Researcher: The target is an MmoB/DmpM family protein from Mycobacteriaceae: MTEIEPRVRMVGIDLQDTDEARSIIDALEQDNPDAVIRRMPGMVKVQGPRKLVLLRSTVEELRGQEWDTQDLQLSLISLSGNVSSWDEDEIVLEWEH

The starting design is a 63-residue minibinder: SELVQKAAAIRREAFALAKKKGLPPKLLKKIHEFQLEVLQNIPDPENQIILFKKLLEYVKKQQ

This is the structural model for those sequences.
């Protein structure tokens, strides 16, 4: 059996493609320079190698108004990876091992 | 993917309704924590639909 190189472990956030989600997507892009953004009908997939960070401060800066990290729920379709943090300041997805 | 979208829509509806009703912050946090537990530990979208429908009914009954 031939040795296979380990696959890059990706985490992901899938969001509705709406105006409300735009600042969230932009914040993810700004704070995760290795992230890959794919647009699909009605959905935006944000994927990063091993970790994605969504910062309240960045979202608020881009929105021009307050944003509660729990409100990600209103734009969220699905998550891939482990949520290691979801508090008032940030949401972090990481691969467990 | 159709079931994943349906599960997500019900989850969003439940959380949006809880906010619209102005439920206490402590209860909103518990609702959020329940939804996160389901997202992290229940991969099957059919089971997610069942659980999120029950949560939606719970939220509909709150004052």
């Amino acid at each position: 059996m031939t040795e296979i190189e380990p696959r890059v472990r990706m985490v992901g956030i899938d969001l509705q493609d709406t105006d409300e989600a735009r600042s969230i997507i932009d914040a993810l892009e700004q704070d995760n320079p290795d992230a890959v953004i794919r647009r699909m009908p009605g959905m935006v997939k944000v994927q990063g190698p091993r970790k994605l960070v969504l910062l309240r401060s960045t979202v608020e800066e881009l929105r021009g108004q307050e944003w509660d990290t729990q409100d990600l729920q209103l734009s969220l379709i699905s998550l891939s990876g482990n949520v290691s943090s979801w508090d008032e300041d940030e949401i972090v997805l990481e691969w467990e091992h | 993917s159709e079931l994943v979208q349906k599960a997500a829509a019900i989850r969003r509806e439940a959380f949006a309704l809880a906010k619209k009703k102005g439920l206490p912050p402590k209860l909103l946090k518990k609702i959020h924590e329940f939804q996160l537990e389901v997202l992290q530990n229940i991969p099957d979208p059919e089971n997610q639909i069942i659980l999120f429908k029950k949560l939606l009914e719970y939220v509909k009954k709150q004052q």

Where do they meet?

Modeller: The binder's first two helices lie against the target's helical stretch from Gln70 to Ser75 and nearby strand residues, including Gln16, Ile77, Val83 and Trp86. All structures, and all verdicts on whether binding rises or falls, are computed rather than measured.

Researcher: What does R11E/H32Y do to the binder?

Modeller: It gives a large predicted loss, with no reliable bound structure. Arg11 on helix 1 normally hydrogen-bonds to the target's Gln73 and the backbone of Gln73, Leu76 and Ile77, which glutamate, lacking donors, probably cannot do. Tyrosine may also crowd the place where His32, on helix 2, meets target Gln70, Gln73 and Trp86.

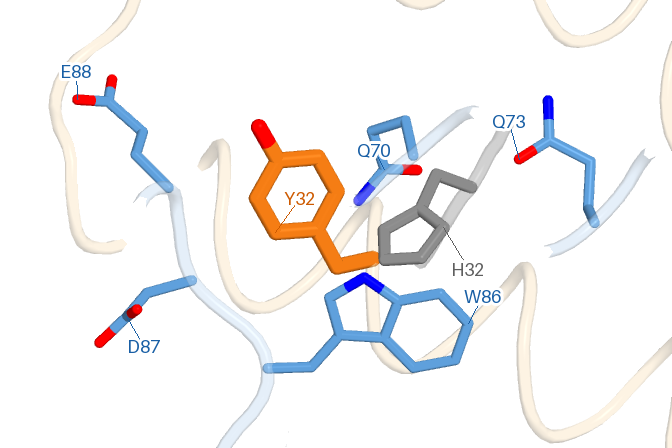
H32Y near target Gln70, Gln73 and Trp86, with the old side chain gray, the new one orange and target residues blue. These views use one predicted model apiece and draw its polar contacts as dashes; a bond that most other predictions lack is treated as absent in the text.

Researcher: And R12L/K19M, both on helix 1?

Modeller: Predicted affinity is far lower, and the placement is uncertain. Leucine cannot make Arg12's hydrogen bonds to target Gln16 and the Leu76 backbone, and methionine cannot form Lys19's salt bridge with target Asp71. Either could be responsible.

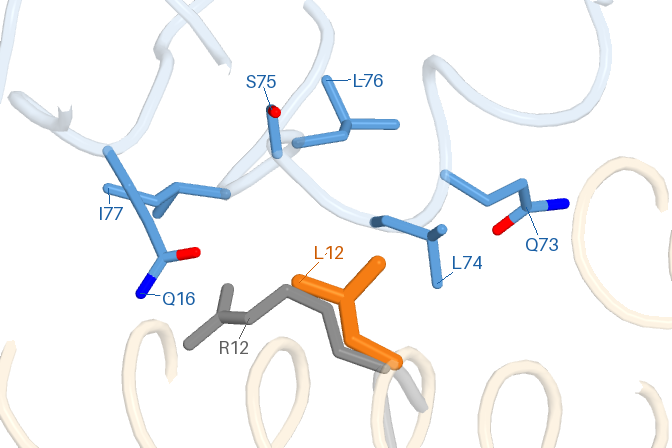
R12L laid onto the earlier pose, near target Gln16, Leu74 and Leu76.

Researcher: What about R11M/H32L?

Modeller: This mutant is expected to be a much weaker binder, and has no dependable pose. Both original side chains hydrogen-bond to target Gln73, and hydrophobic replacements may leave that amide without partners.

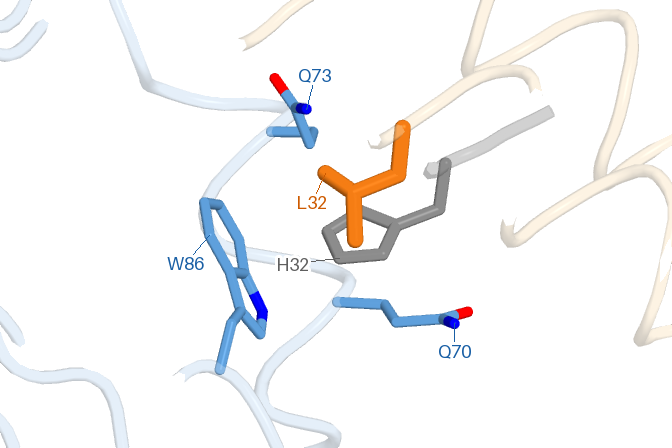
H32L beside target Gln70, Gln73 and Trp86.

Researcher: How does R12M/L36V fare?

Modeller: It is a predicted gain and becomes the working design. Met12 gives up arginine's hydrogen bonds but lies against target Gln16 and Leu74 through Ile77, a partly hydrophobic surface that plausibly suits a flexible nonpolar chain. Val36, on helix 2, keeps leucine's contact with target Trp86 but not Val83. The binder's Leu39 now reaches target Leu79, while Gln5 slips from Ile77. Neither mutation can take sole credit.

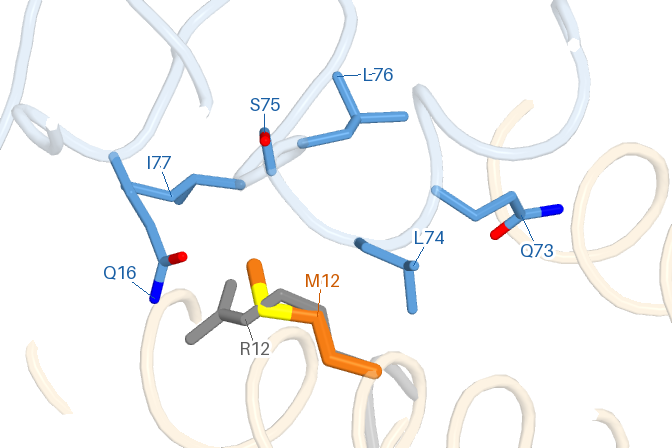
R12M beside target Gln16 and Leu74 through Ile77.

Researcher: What happens with R11Q/F15Y on that background?

Modeller: The pair is predicted to be strongly deleterious. Gln11 still bonds to target Gln73 but loses the backbone hydrogen bonds. Tyr15, on helix 1, retains phenylalanine's packing against target Gln70, Gln73 and Leu74 and adds hydrogen bonds to Gln70 and Asp71. Those apparently cannot compensate, and the binder's Leu39 also leaves Leu79.

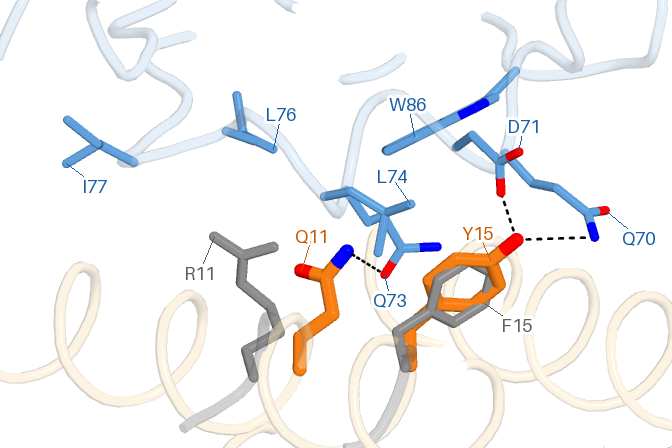
F15Y and R11Q near target Gln70, Asp71, Gln73 and Leu76.

Researcher: And R11E/L28H?

Modeller: A large loss is predicted, with no trustworthy pose. Leu28, on helix 2, only grazes target Gln70, so the charge reversal at Arg11 is the likelier cause.

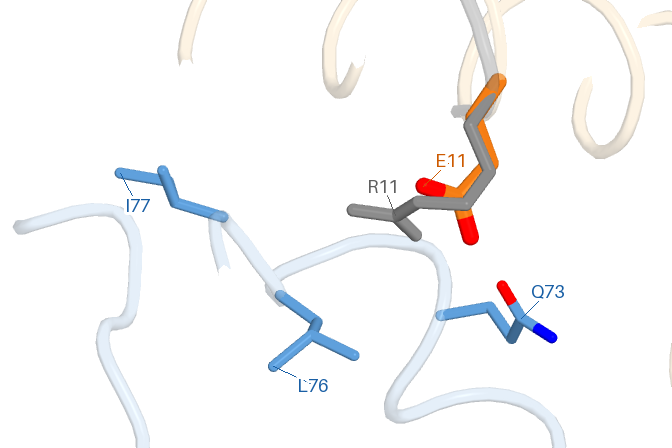
R11E laid onto the earlier pose, near target Gln73, Leu76 and Ile77.

Researcher: What does R11I/H32T give?

Modeller: Much lower predicted affinity. Thr32 hydrogen-bonds to target Gln70 and Gln73 and still touches Trp86, but Ile11 makes no lasting contact. New contacts from the binder's Gln5 and Leu39 do not seem to replace what arginine supplies.

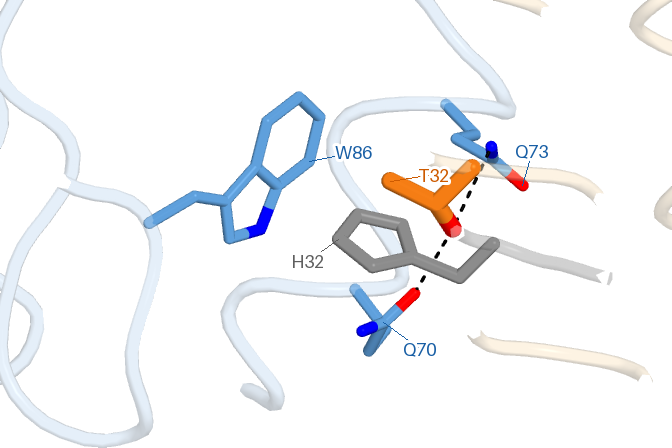
H32T beside target Gln70, Gln73 and Trp86.

Researcher: How about A8V/V36A?

Modeller: It is expected to bind far more weakly, and cannot be placed reliably. Ala8, on helix 1, sits against target Ile77, where a branched side chain may not fit. Alanine at 36 may be too short to reach target Trp86.

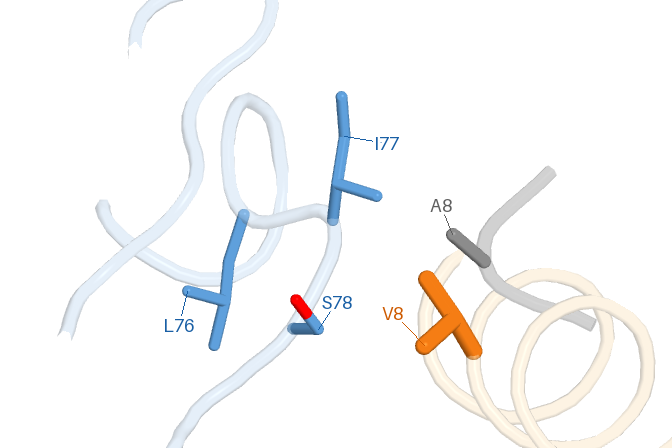
A8V near target Leu76, Ile77 and Ser78.

Researcher: And H32F/Q40V, both on helix 2?

Modeller: That is a large predicted loss. Phe32 packs against target Gln73 and Trp86 but lacks histidine's hydrogen bond. Val40 hardly reaches the target and loses glutamine's bond to the Val83 backbone. Those polar links probably outweigh the salt bridge that the binder's Lys19 gains with target Asp68.

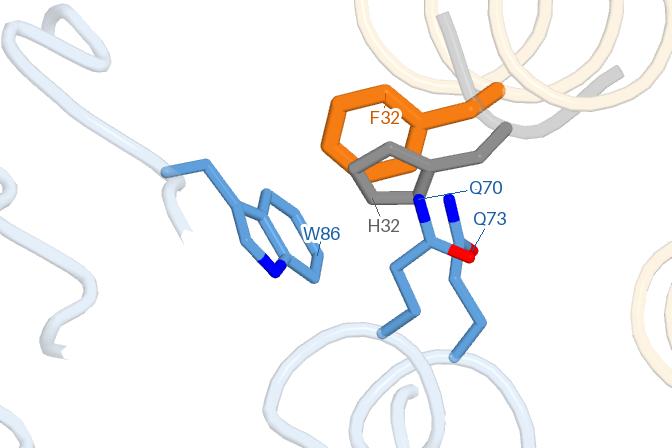
H32F beside target Gln70, Gln73 and Trp86.

Researcher: What about Q5M/N47D?

Modeller: It is predicted to be beneficial, so the working design takes both mutations. Gln5, on helix 1, only brushes target Ile77, whereas Met5 packs against it, a reasonable hydrophobic match. Position 47, on helix 3, makes no consistent contact before or after, so contacts cannot explain any part it plays.

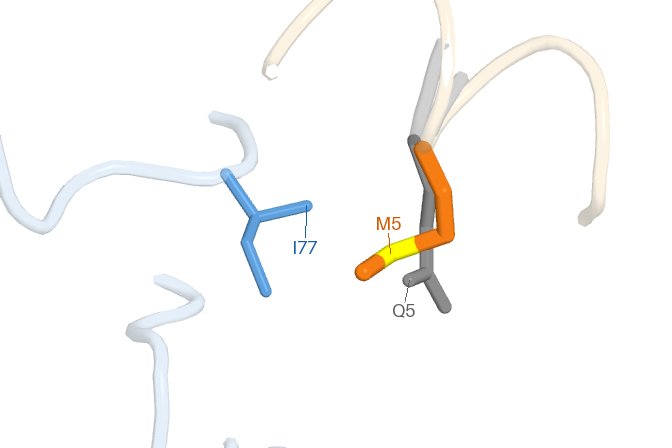
Q5M beside target Ile77.

Researcher: How does R11Y/F15Q do?

Modeller: Predicted affinity is far lower, with no convincing pose. Tyrosine is unlikely to reproduce arginine's backbone bonds, and glutamine removes the ring lying across target Gln70, Gln73 and Leu74.

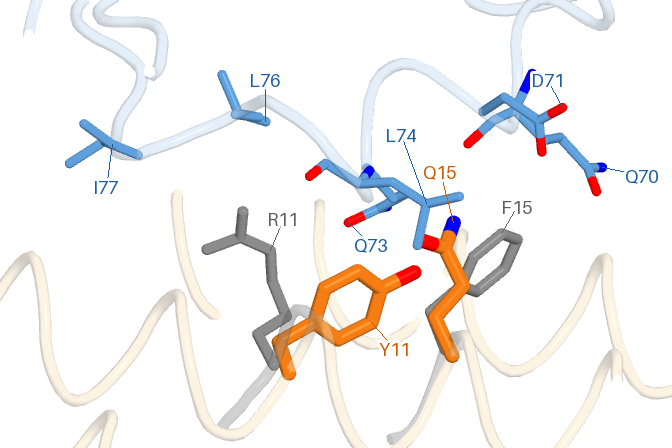
F15Q and R11Y laid onto the earlier pose, near target Gln70, Gln73, Leu74 and Leu76.

Researcher: And A16M/K19A?

Modeller: Expect a much weaker binder, again without a reliable structure. The binder's Ala16, on helix 1, just skims target Leu74, and methionine may crowd it. Alanine at 19 removes the salt bridge to target Asp71, as methionine does, which suggests that the charge matters.

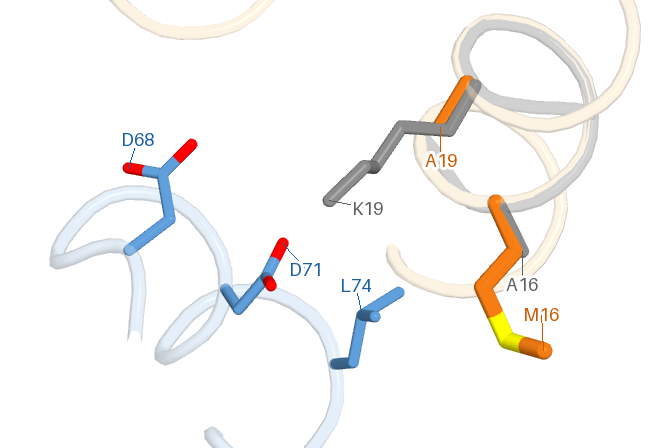
A16M and K19A laid onto the earlier pose, near target Asp68, Asp71 and Leu74.

Researcher: What does L28V/Q35M do?

Modeller: It brings a predicted gain, and both mutations join the working design. Val28 grazes target Gln70 as leucine does, and Met35, on helix 2, packs against Gln73 as glutamine does. The contacts do not explain the improvement.

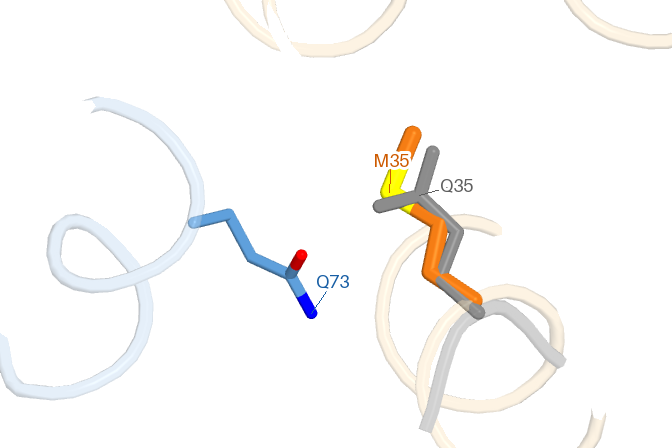
Q35M beside target Gln73.

Researcher: What about M12Q/M35D?

Modeller: It is predicted to be highly deleterious. Gln12 hydrogen-bonds to target Gln16 and the Leu76 backbone, but keeps only Leu74 of methionine's packing partners. Asp35 trades packing for a hydrogen bond with target Gln73, while the binder's Arg11 loses its bond to that side chain and Phe15 leaves Gln70 and Leu74. The added bonds appear to come at the expense of a better fit.

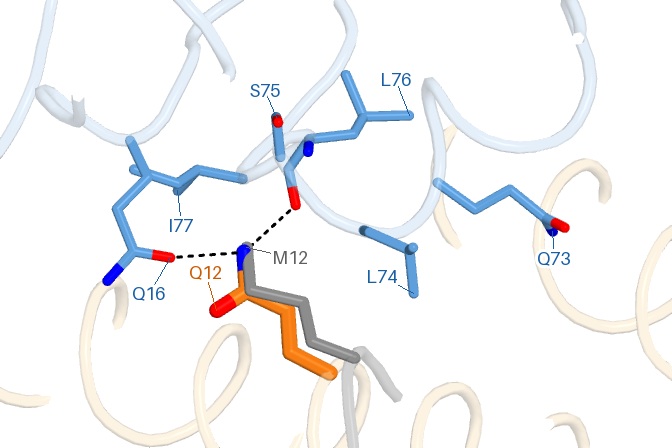
M12Q near target Gln16, Leu74 and Leu76.

Researcher: And F15N/Q40I?

Modeller: The predicted loss is large. Asn15 bonds to target Gln73 and touches Leu74, but covers less than the ring. Ile40 packs against target Val83 and Trp86, yet cannot make glutamine's bonds to the Gly81 and Val83 backbone. The binder's His32 and Leu39 also lose packing, so the damage may spread beyond the mutated sites.

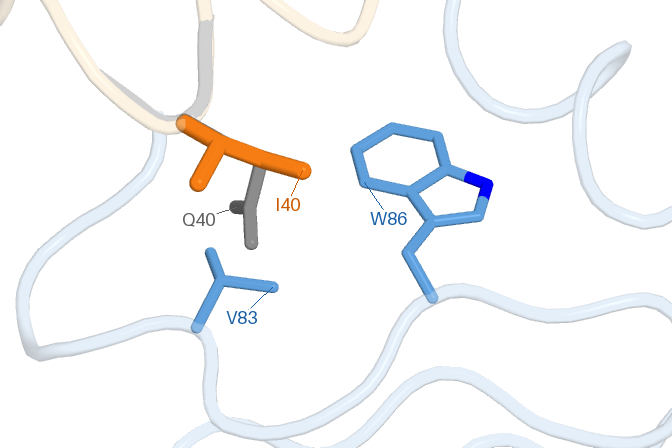
Q40I near target Val83 and Trp86, with the old binder laid onto the new pose.

Researcher: How does R11Y/L39R fare?

Modeller: It is expected to be a far weaker binder, with an uncertain pose. Arginine's backbone bonds are removed at 11, and a charge replaces Leu39 on helix 2, probably a poor partner for the target's hydrophobic Leu79.

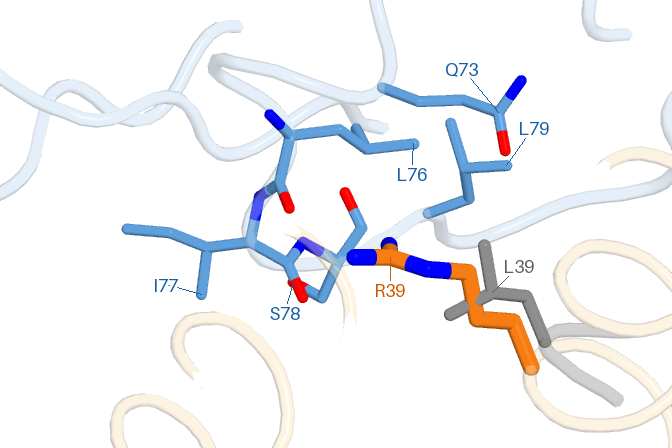
L39R near target Leu76, Ser78 and Leu79.

Researcher: Which design is best overall?

Modeller: The one carrying Q5M/R12M/L28V/Q35M/L36V/N47D: SELVMKAAAIRMEAFALAKKKGLPPKLVKKIHEFMVEVLQNIPDPEDQIILFKKLLEYVKKQQ

Its predicted affinity is far higher than the starting design's, and its interface is modelled with confidence.

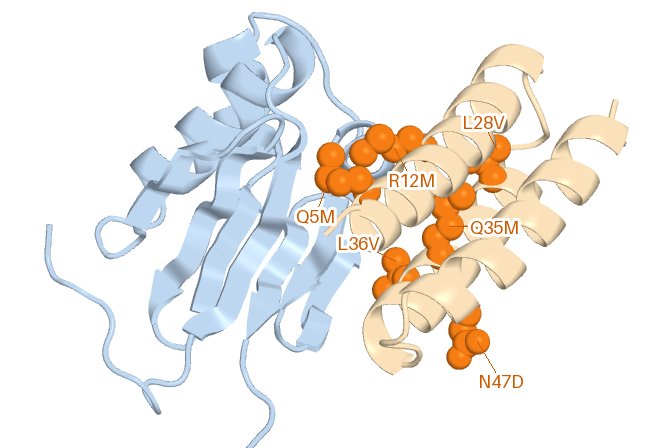
The final complex, with the target pale blue, the binder pale orange and side chains that differ from the start as orange spheres.

Researcher: What does this target want from a binder?

Modeller: The predictions favor polar anchors surrounded by nonpolar packing, though paired mutations make each position's role an inference. Arg11 has the strongest case: it bonds to target Gln73 and nearby backbone, and every mutant replacing it is a large predicted loss. Also favored are His32 against target Gln73 and Trp86, Gln40 bonding to the Gly81 and Val83 backbone, and a positive Lys19 facing Asp68 and Asp71.

For packing, the predictions favor Met5 and a small Ala8 against target Ile77, Met12 and Phe15 over Leu74, Met35 against Gln73, Val36 against Val83 and Trp86, and Leu39 against Leu79. They argue against making the anchors hydrophobic, enlarging the binder's Ala8 or Ala16, shrinking Val36, or swapping packing residues for polar ones just to add hydrogen bonds.